Side-chain changes in a minibinder against a Chryseobacterium DUF3037 protein

The target was a DUF3037 domain-containing protein from Chryseobacterium, possibly a single domain of the full protein.

Target sequence: MKTYYSLLYYQSSFGDRINVGLLMFSSKGVICSVNNWRMKKVKQFQPTAFKLLNFGMKQLTYHWNNISIPTVKQISDLHRNSNNIFGIDKPRFIDIEFTQENFDQFYNKIFKQ

Its site combined a helical surface, bearing exposed hydrophobic and aromatic side chains, with a neighbouring loop and strand. The binder had 82 residues and met this site with two helices.

Starting binder sequence: MSEAESDELLELKERIKAIKQLLREMETLMKILITYLEEAKQKGNKPGERFLRKALKKIRKLYRRFKRIYRRLKRRLARMEQ

A model of the two together, with the target as the first chain:
Amino acid sequence: MKTYYSLLYYQSSFGDRINVGLLMFSSKGVICSVNNWRMKKVKQFQPTAFKLLNFGMKQLTYHWNNISIPTVKQISDLHRNSNNIFGIDKPRFIDIEFTQENFDQFYNKIFKQ
Amino acid sequence: MSEAESDELLELKERIKAIKQLLREMETLMKILITYLEEAKQKGNKPGERFLRKALKKIRKLYRRFKRIYRRLKRRLARMEQ
């Protein structure tokens, strides 16, 4: 069973990027969390973009966590459709067991809480 | 054309460009949510279907609001370029 991850982000029209969340998934499960402090930075920087970003992230996070585990193909398709405002990275393989504990450790490394 | 008027025109054009991109991102999100709604229907996931219908209603409302802003800004641009 392979574990994959993608960063969720905001990108400005000038190319400035703010990572705002982490998606981690395998064939058996998914965990997705959005970082509130990073979302607050987007809100301060671009309030109108924040509204769409926050709405989109809430819908996608709910869908993945509660309705359907994403596939590598689905996340790759979303990555290709990423533009300004909200984006998702191409899914990357990560050689760790898919657990909440490993998610939390990786999440904390990325967002430095 | 004065420097102040040229700056206002440039600022208006940049606002229109930003709103147009926002509308495109909303269109993309609506397509994604519609795809997920069809998946929920096929799987018989009624709570998921209900959630996605509500999400689509909200994004469609937001889209209409920003579409009206876009149209207003385009009319202002047309007047300034007369």

At the start, binder helix 1 lay along the target from Thr48 and Ile85, past Leu52, Phe55 and Leu78, to His63 and Ser68. Helix 2 rested against the target's Thr48, Phe55, Gln59 and Tyr62. All structures and outcomes here were computed predictions, not measurements. Each trial altered the incumbent, the best binder up to that point, and was compared with it.

Trial 1. Following Ile32→Leu + Ala55→Tyr, the target was predicted to be bound worse than by the starting design. In helix 1, Ile32 had rested on the target's Leu78, and in helix 2, Ala55 on its Gln59. The variant could not be placed reliably, so its contacts were unknown. A tyrosine ring may have been too large for the alanine's space, but the two changes were not separated. Neither was kept.

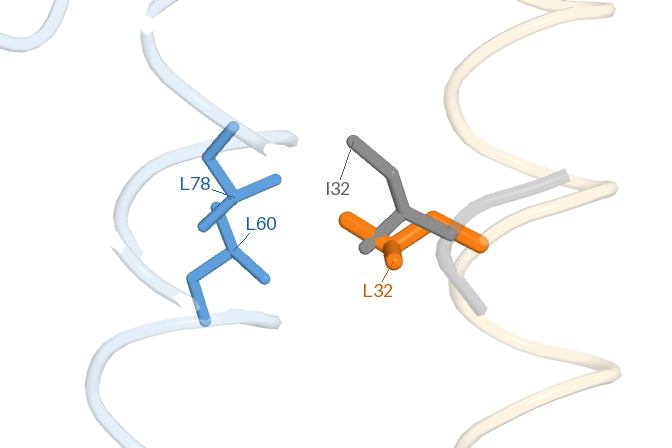
Ile32→Leu with target Leu60 and Leu78, showing the old side chain in gray, the new one in orange and target residues in blue. Here and below, any dashes link polar atoms that lie close in one sampled model; only those that persist from model to model count as bonds in the text.

Trial 2. In silico, the affinity of the Thr35→Gly + Asn45→Val variant improved greatly over the incumbent. Position 35, in helix 1, made no lasting target contact in either form. In the binder's loop, Asn45 had grazed the target's Ile67, and Val45 grazed both Asn66 and Ile67. Elsewhere, binder Glu25 reached target Phe86, binder Leu33 reached target Gln59, and binder Thr28 formed a hydrogen bond to target Asn83. These scattered gains suggested that helix 1 had seated better, though neither change could be credited alone. Both were carried forward.

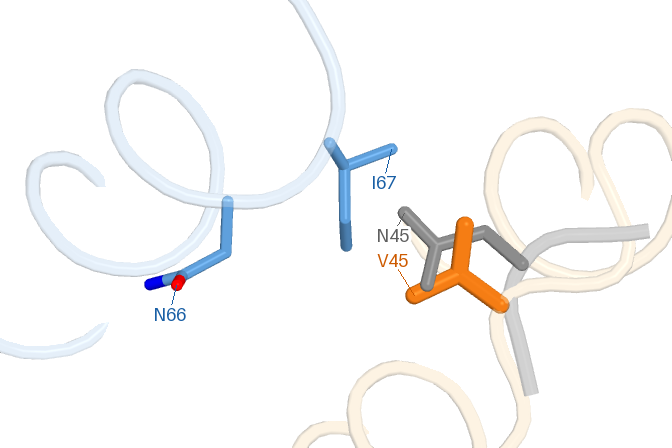
Asn45→Val with target Asn66 and Ile67.

Trial 3. Glu25→Ser + Ile32→Lys, both in helix 1, left the predicted hold on the target far looser. Glu25 had packed against the target's Asn83, Ile85 and Phe86 and hydrogen-bonded to the backbone of its Asn84 and Ile85. Ser25 retained only the packing on Ile85. Lys32 still met target Leu78, but brought a charge to a hydrophobic contact, a plausible cost. Hydrogen bonds from binder Thr28 and Tyr36 to target Asn83 and Trp64 also disappeared. The incumbent stayed.

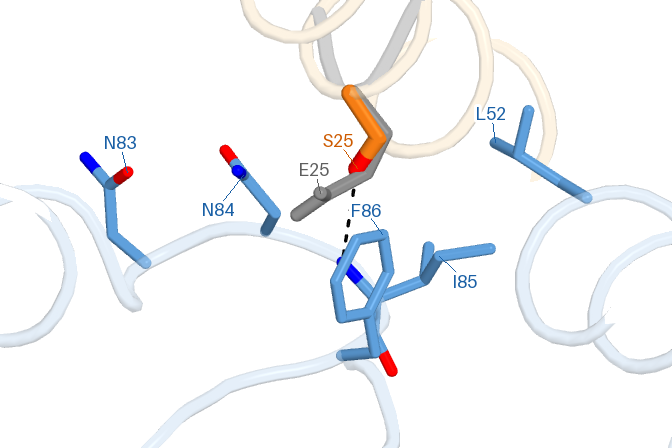
Glu25→Ser with target Leu52, Asn83, Asn84, Ile85 and Phe86.

Trial 4. For the Ala18→Thr variant, the modelled interface bound about as well as the incumbent's. Ala18, in helix 1, had no consistent partner, and threonine only brushed the target's Gln46. The position seemed too peripheral for this small addition to matter, and alanine stayed.

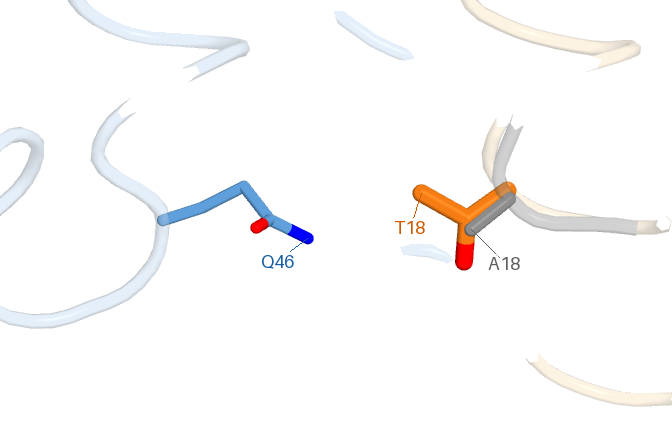
Ala18→Thr with target Gln46.

Trial 5. Following Ile59→Leu, the target was expected to be bound about as well as before. Both side chains packed from helix 2 against the target's Phe55, although binder Ala55 lost its contact with that ring. An aliphatic residue of the same size apparently served equally well. Isoleucine was retained.

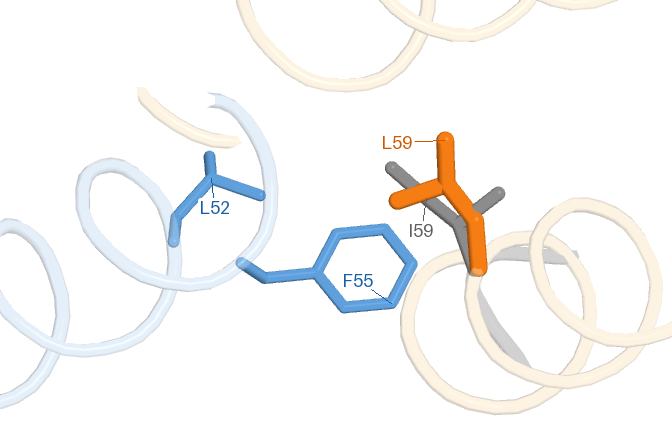
Ile59→Leu with target Leu52 and Phe55.

Trial 6. The computed affinity of the Gly48→Ser variant declined sharply relative to the incumbent. Gly48, in helix 2, had lightly touched the target's Tyr62 and Ile67. Serine packed on both and hydrogen-bonded to Tyr62, while the bond from binder Tyr36 to target Trp64 was lost. The added contacts did not explain the decline. Possibly the helix needed glycine here to approach closely or to leave the loop in a suitable conformation. Glycine stayed.

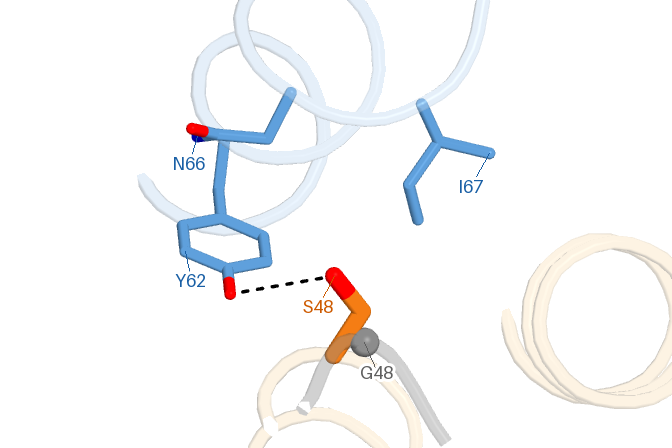
Gly48→Ser with target Tyr62, Asn66 and Ile67.

Trial 7. Glu25→Ala + Leu62→Met left the predicted hold tighter than the incumbent's. Ala25 gave up the glutamate's hydrogen bonds and packed only on the target's Ile85. In helix 2, Met62 just reached the target's Leu52, where leucine had made no stable contact. Binder Thr28 traded its bond to target Asn83 for packing on Asn81, and binder Leu33 gained target Phe55. The bond from binder Tyr36 to target Trp64 vanished again, so it was evidently dispensable. So were the glutamate's bonds, which made Lys32 the likelier cause of the decline in trial 3. Both changes were carried forward, their separate contributions unknown.

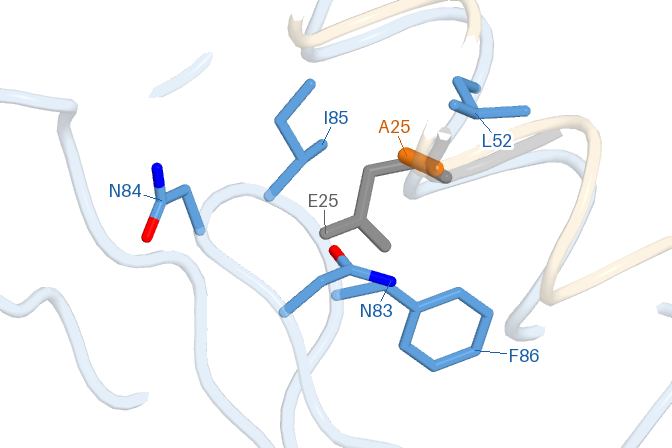
Glu25→Ala with target Leu52, Asn83, Asn84, Ile85 and Phe86.

Trial 8. For the Leu52→Phe variant, the interface was predicted to bind better. The binder's Leu52, in helix 2, had only skimmed the target's His63 and Ile67, whereas phenylalanine packed against both and against Tyr62. Binder Glu39 and Val45 also closed on Ile67, although a few contacts went, including a hydrogen bond from binder Lys43 to target Ser68. The ring probably filled an aromatic and hydrophobic recess that leucine had left partly empty. This variant became the incumbent.

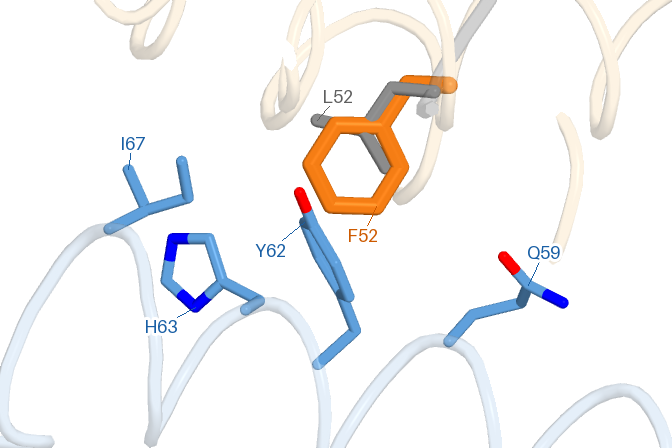
Binder Leu52→Phe with target Gln59, Tyr62, His63 and Ile67.

Trial 9. Following Ala40→Val + Phe52→Trp, the target was predicted to be bound far worse. Val40, in helix 1, packed on the target's Ile67, which alanine had merely approached. Trp52 kept target His63 but exchanged Tyr62 and Ile67 for Gln59. Binder Glu39 lost its packing on His63 and Ile67, and binder Lys43 its bond to the Ile67 backbone. Extra bulk from either change, or both, may have crowded this end of the site. Both were dropped.

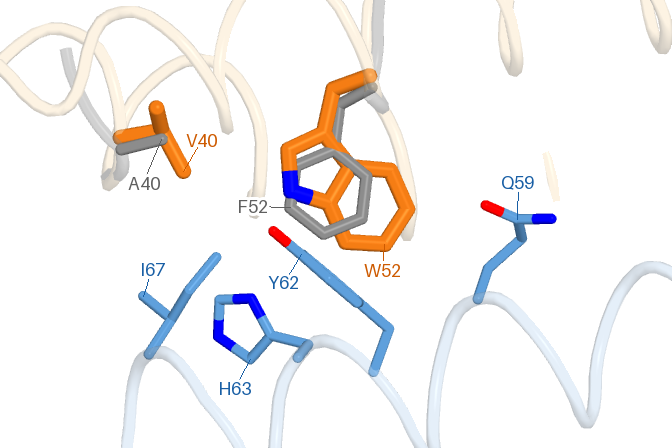
Phe52→Trp and Ala40→Val with target Gln59, Tyr62, His63 and Ile67.

Trial 10. In silico, the affinity of the Gln21→Asp + Ile34→Val variant was on par with the incumbent. In helix 1, Gln21 had leaned on the target's Ser13. Asp21 hydrogen-bonded to Ser13 and Asn84 and packed against the latter, while position 34 stayed clear of the target. The new bonds may only have replaced bonds to water. The incumbent stayed.

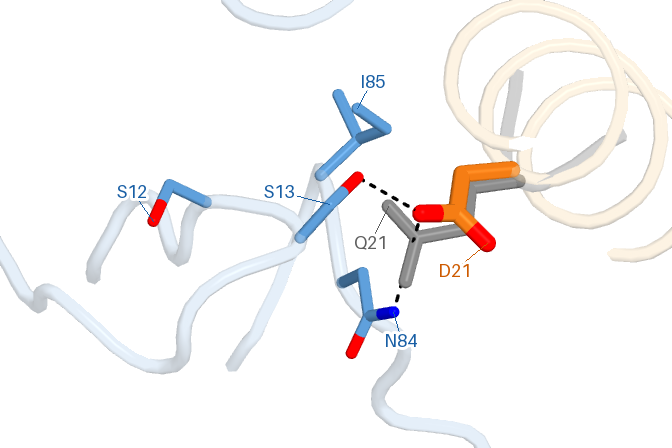
Gln21→Asp with target Ser12, Ser13, Asn84 and Ile85.

Trial 11. Val45→His + Ile59→Leu left the modelled hold about as it was. His45 preserved the loop's packing on the target's Ile67 and added a hydrogen bond to the backbone of its Asn66, but binder Phe52 lost touch with Ile67. Leu59 again met target Phe55. Gain and loss may have offset each other, and neither change was kept.

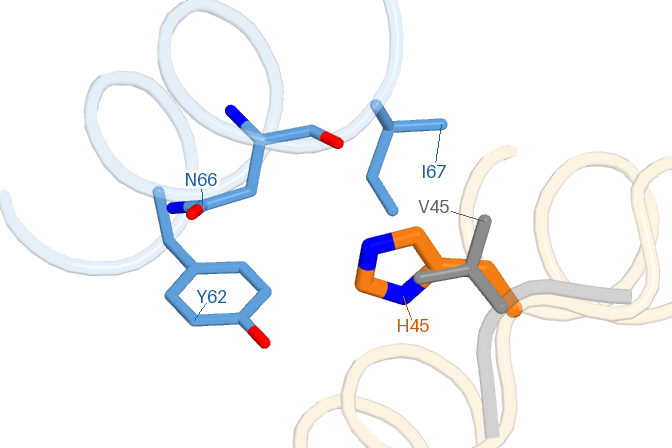
Val45→His with target Tyr62, Asn66 and Ile67.

Trial 12. For the Ala40→Met + Ile59→Tyr variant, the interface was computed to bind far worse. Ala40 had sat just beside the target's Ile67, and Ile59 against its Phe55. No dependable arrangement of the complex emerged with the larger residues. Crowding was plausible at either position but could not be assigned to one. Both changes were discarded.

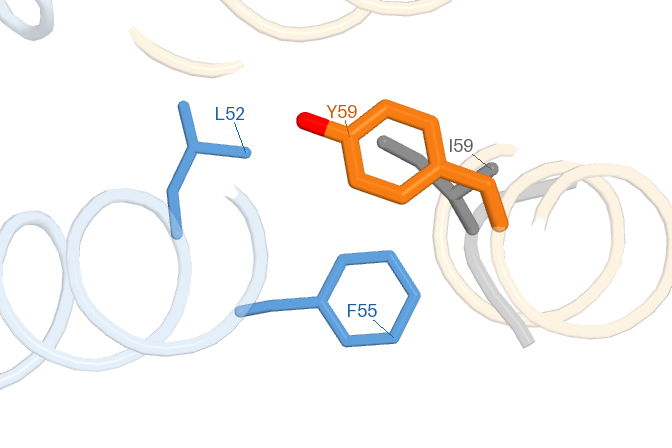
Ile59→Tyr with target Leu52 and Phe55.

Trial 13. Following Ile59→Trp, the target was expected to be bound worse than by the incumbent. Tryptophan kept the contact with target Phe55 and added target Leu52. Several neighbours gained contacts too, but binder Leu29 lost target Phe55 and Gly56, and binder Gln21 lost target Ser13. The large ring seemed to displace helix 1, consistent with a position that accepted leucine but had little room for aromatics. Isoleucine stayed.

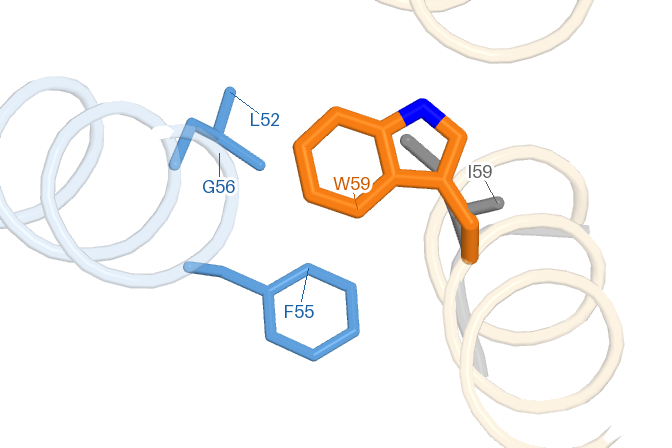
Ile59→Trp with target Leu52, Phe55 and Gly56.

Trial 14. The predicted affinity of the Leu33→Tyr variant fell steeply. Tyrosine in helix 1 met the same target residues as leucine, Phe55 and Gln59. However, binder Leu29 shifted from target Phe55 to target Leu52, binder Ala55 lost Phe55, and binder Phe52 lost target Ile67. The longer, rigid side chain probably disturbed the fit of both helices. Leucine was retained.

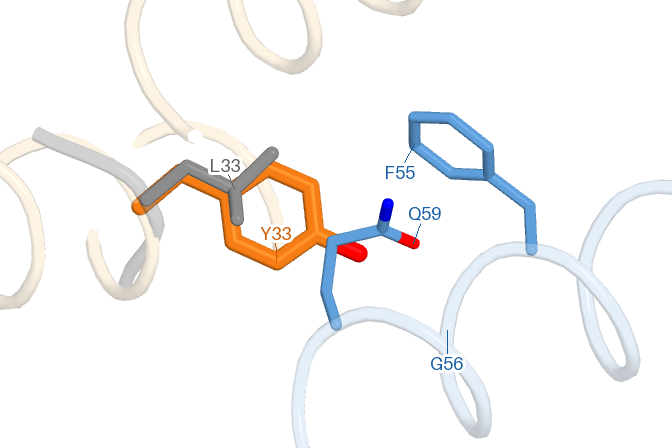
Leu33→Tyr with target Phe55, Gly56 and Gln59.

Trial 15. Gln21→Asp on its own left the computed hold essentially unchanged. Aspartate again replaced simple packing on the target's Ser13 with hydrogen bonds to Ser13 and Asn84. It also packed on target Asn84 and Ile85, and binder Lys17 reached Ser13. As in trial 10, extra polar contacts here brought no apparent benefit, and glutamine stayed.

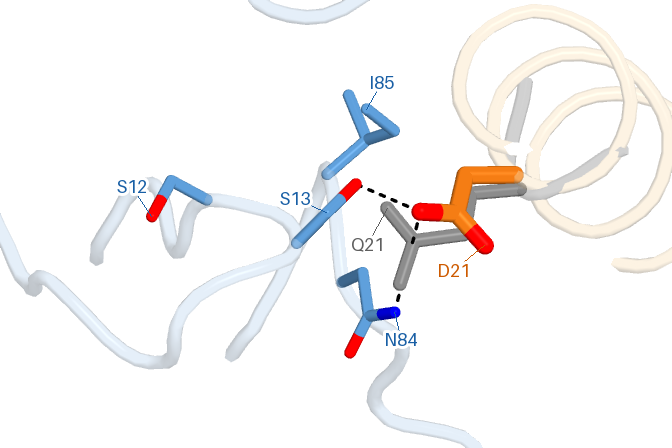
Gln21→Asp with target Ser12, Ser13, Asn84 and Ile85.

Trial 16. For the Phe51→Trp variant, the interface was predicted to bind about the same. Phe51, in helix 2, had packed against the target's Gln59 and Tyr62. Tryptophan kept Tyr62 and hydrogen-bonded to Gln59 instead, apparently an even exchange at a position with room for either ring. The change was not adopted.

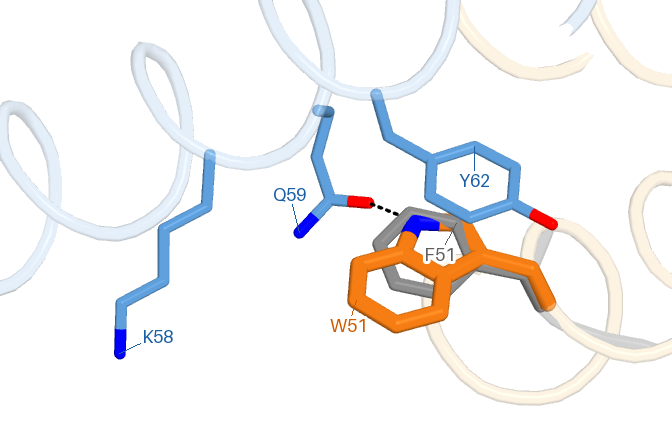
Phe51→Trp with target Lys58, Gln59 and Tyr62.

The best design overall came from trial 8 and carried Glu25→Ala + Thr35→Gly + Asn45→Val + Leu52→Phe + Leu62→Met. Its interface was modelled with confidence, and it was predicted to bind far better than the starting design.

Final binder sequence: MSEAESDELLELKERIKAIKQLLRAMETLMKILIGYLEEAKQKGVKPGERFFRKALKKIRKMYRRFKRIYRRLKRRLARMEQ

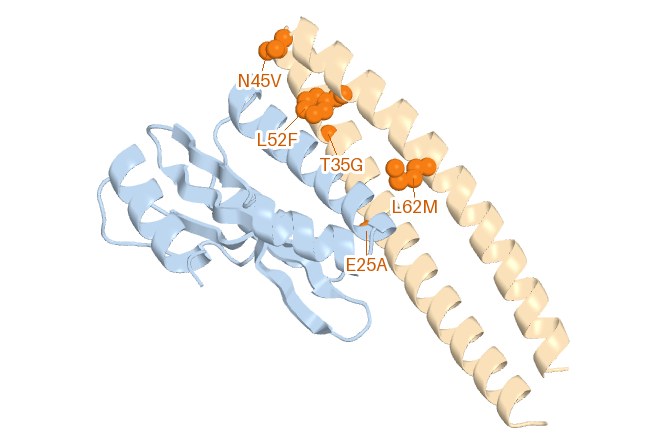
The final complex, with the target in pale blue, the binder in pale orange and side chains that differ from the start as orange spheres.

For this target, the predictions favored closely fitted hydrophobic packing over added hydrogen bonds. Around the target's Phe55, they favored aliphatic binder residues: Leu29, Leu33, and isoleucine or leucine at 59. The target's Tyr62, His63 and Ile67 suited phenylalanine at binder position 52, the only gain traced to a single change, with glycine at 48 and either phenylalanine or tryptophan at 51. Binder Leu22, Met26, Ile32, Tyr36 and Phe66 supplied further packing, and Glu39 and Lys43 made hydrogen bonds, though none of these was tested alone. Ala25 with Met62, and Gly35 with Val45, were favored as pairs.

The predictions argued against serine at binder position 48, tyrosine at 33 and tryptophan at 59. Less certainly, because they came only in pairs, they disfavored lysine at 32, larger residues at 40, tryptophan at 52 and tyrosine at 55 or 59.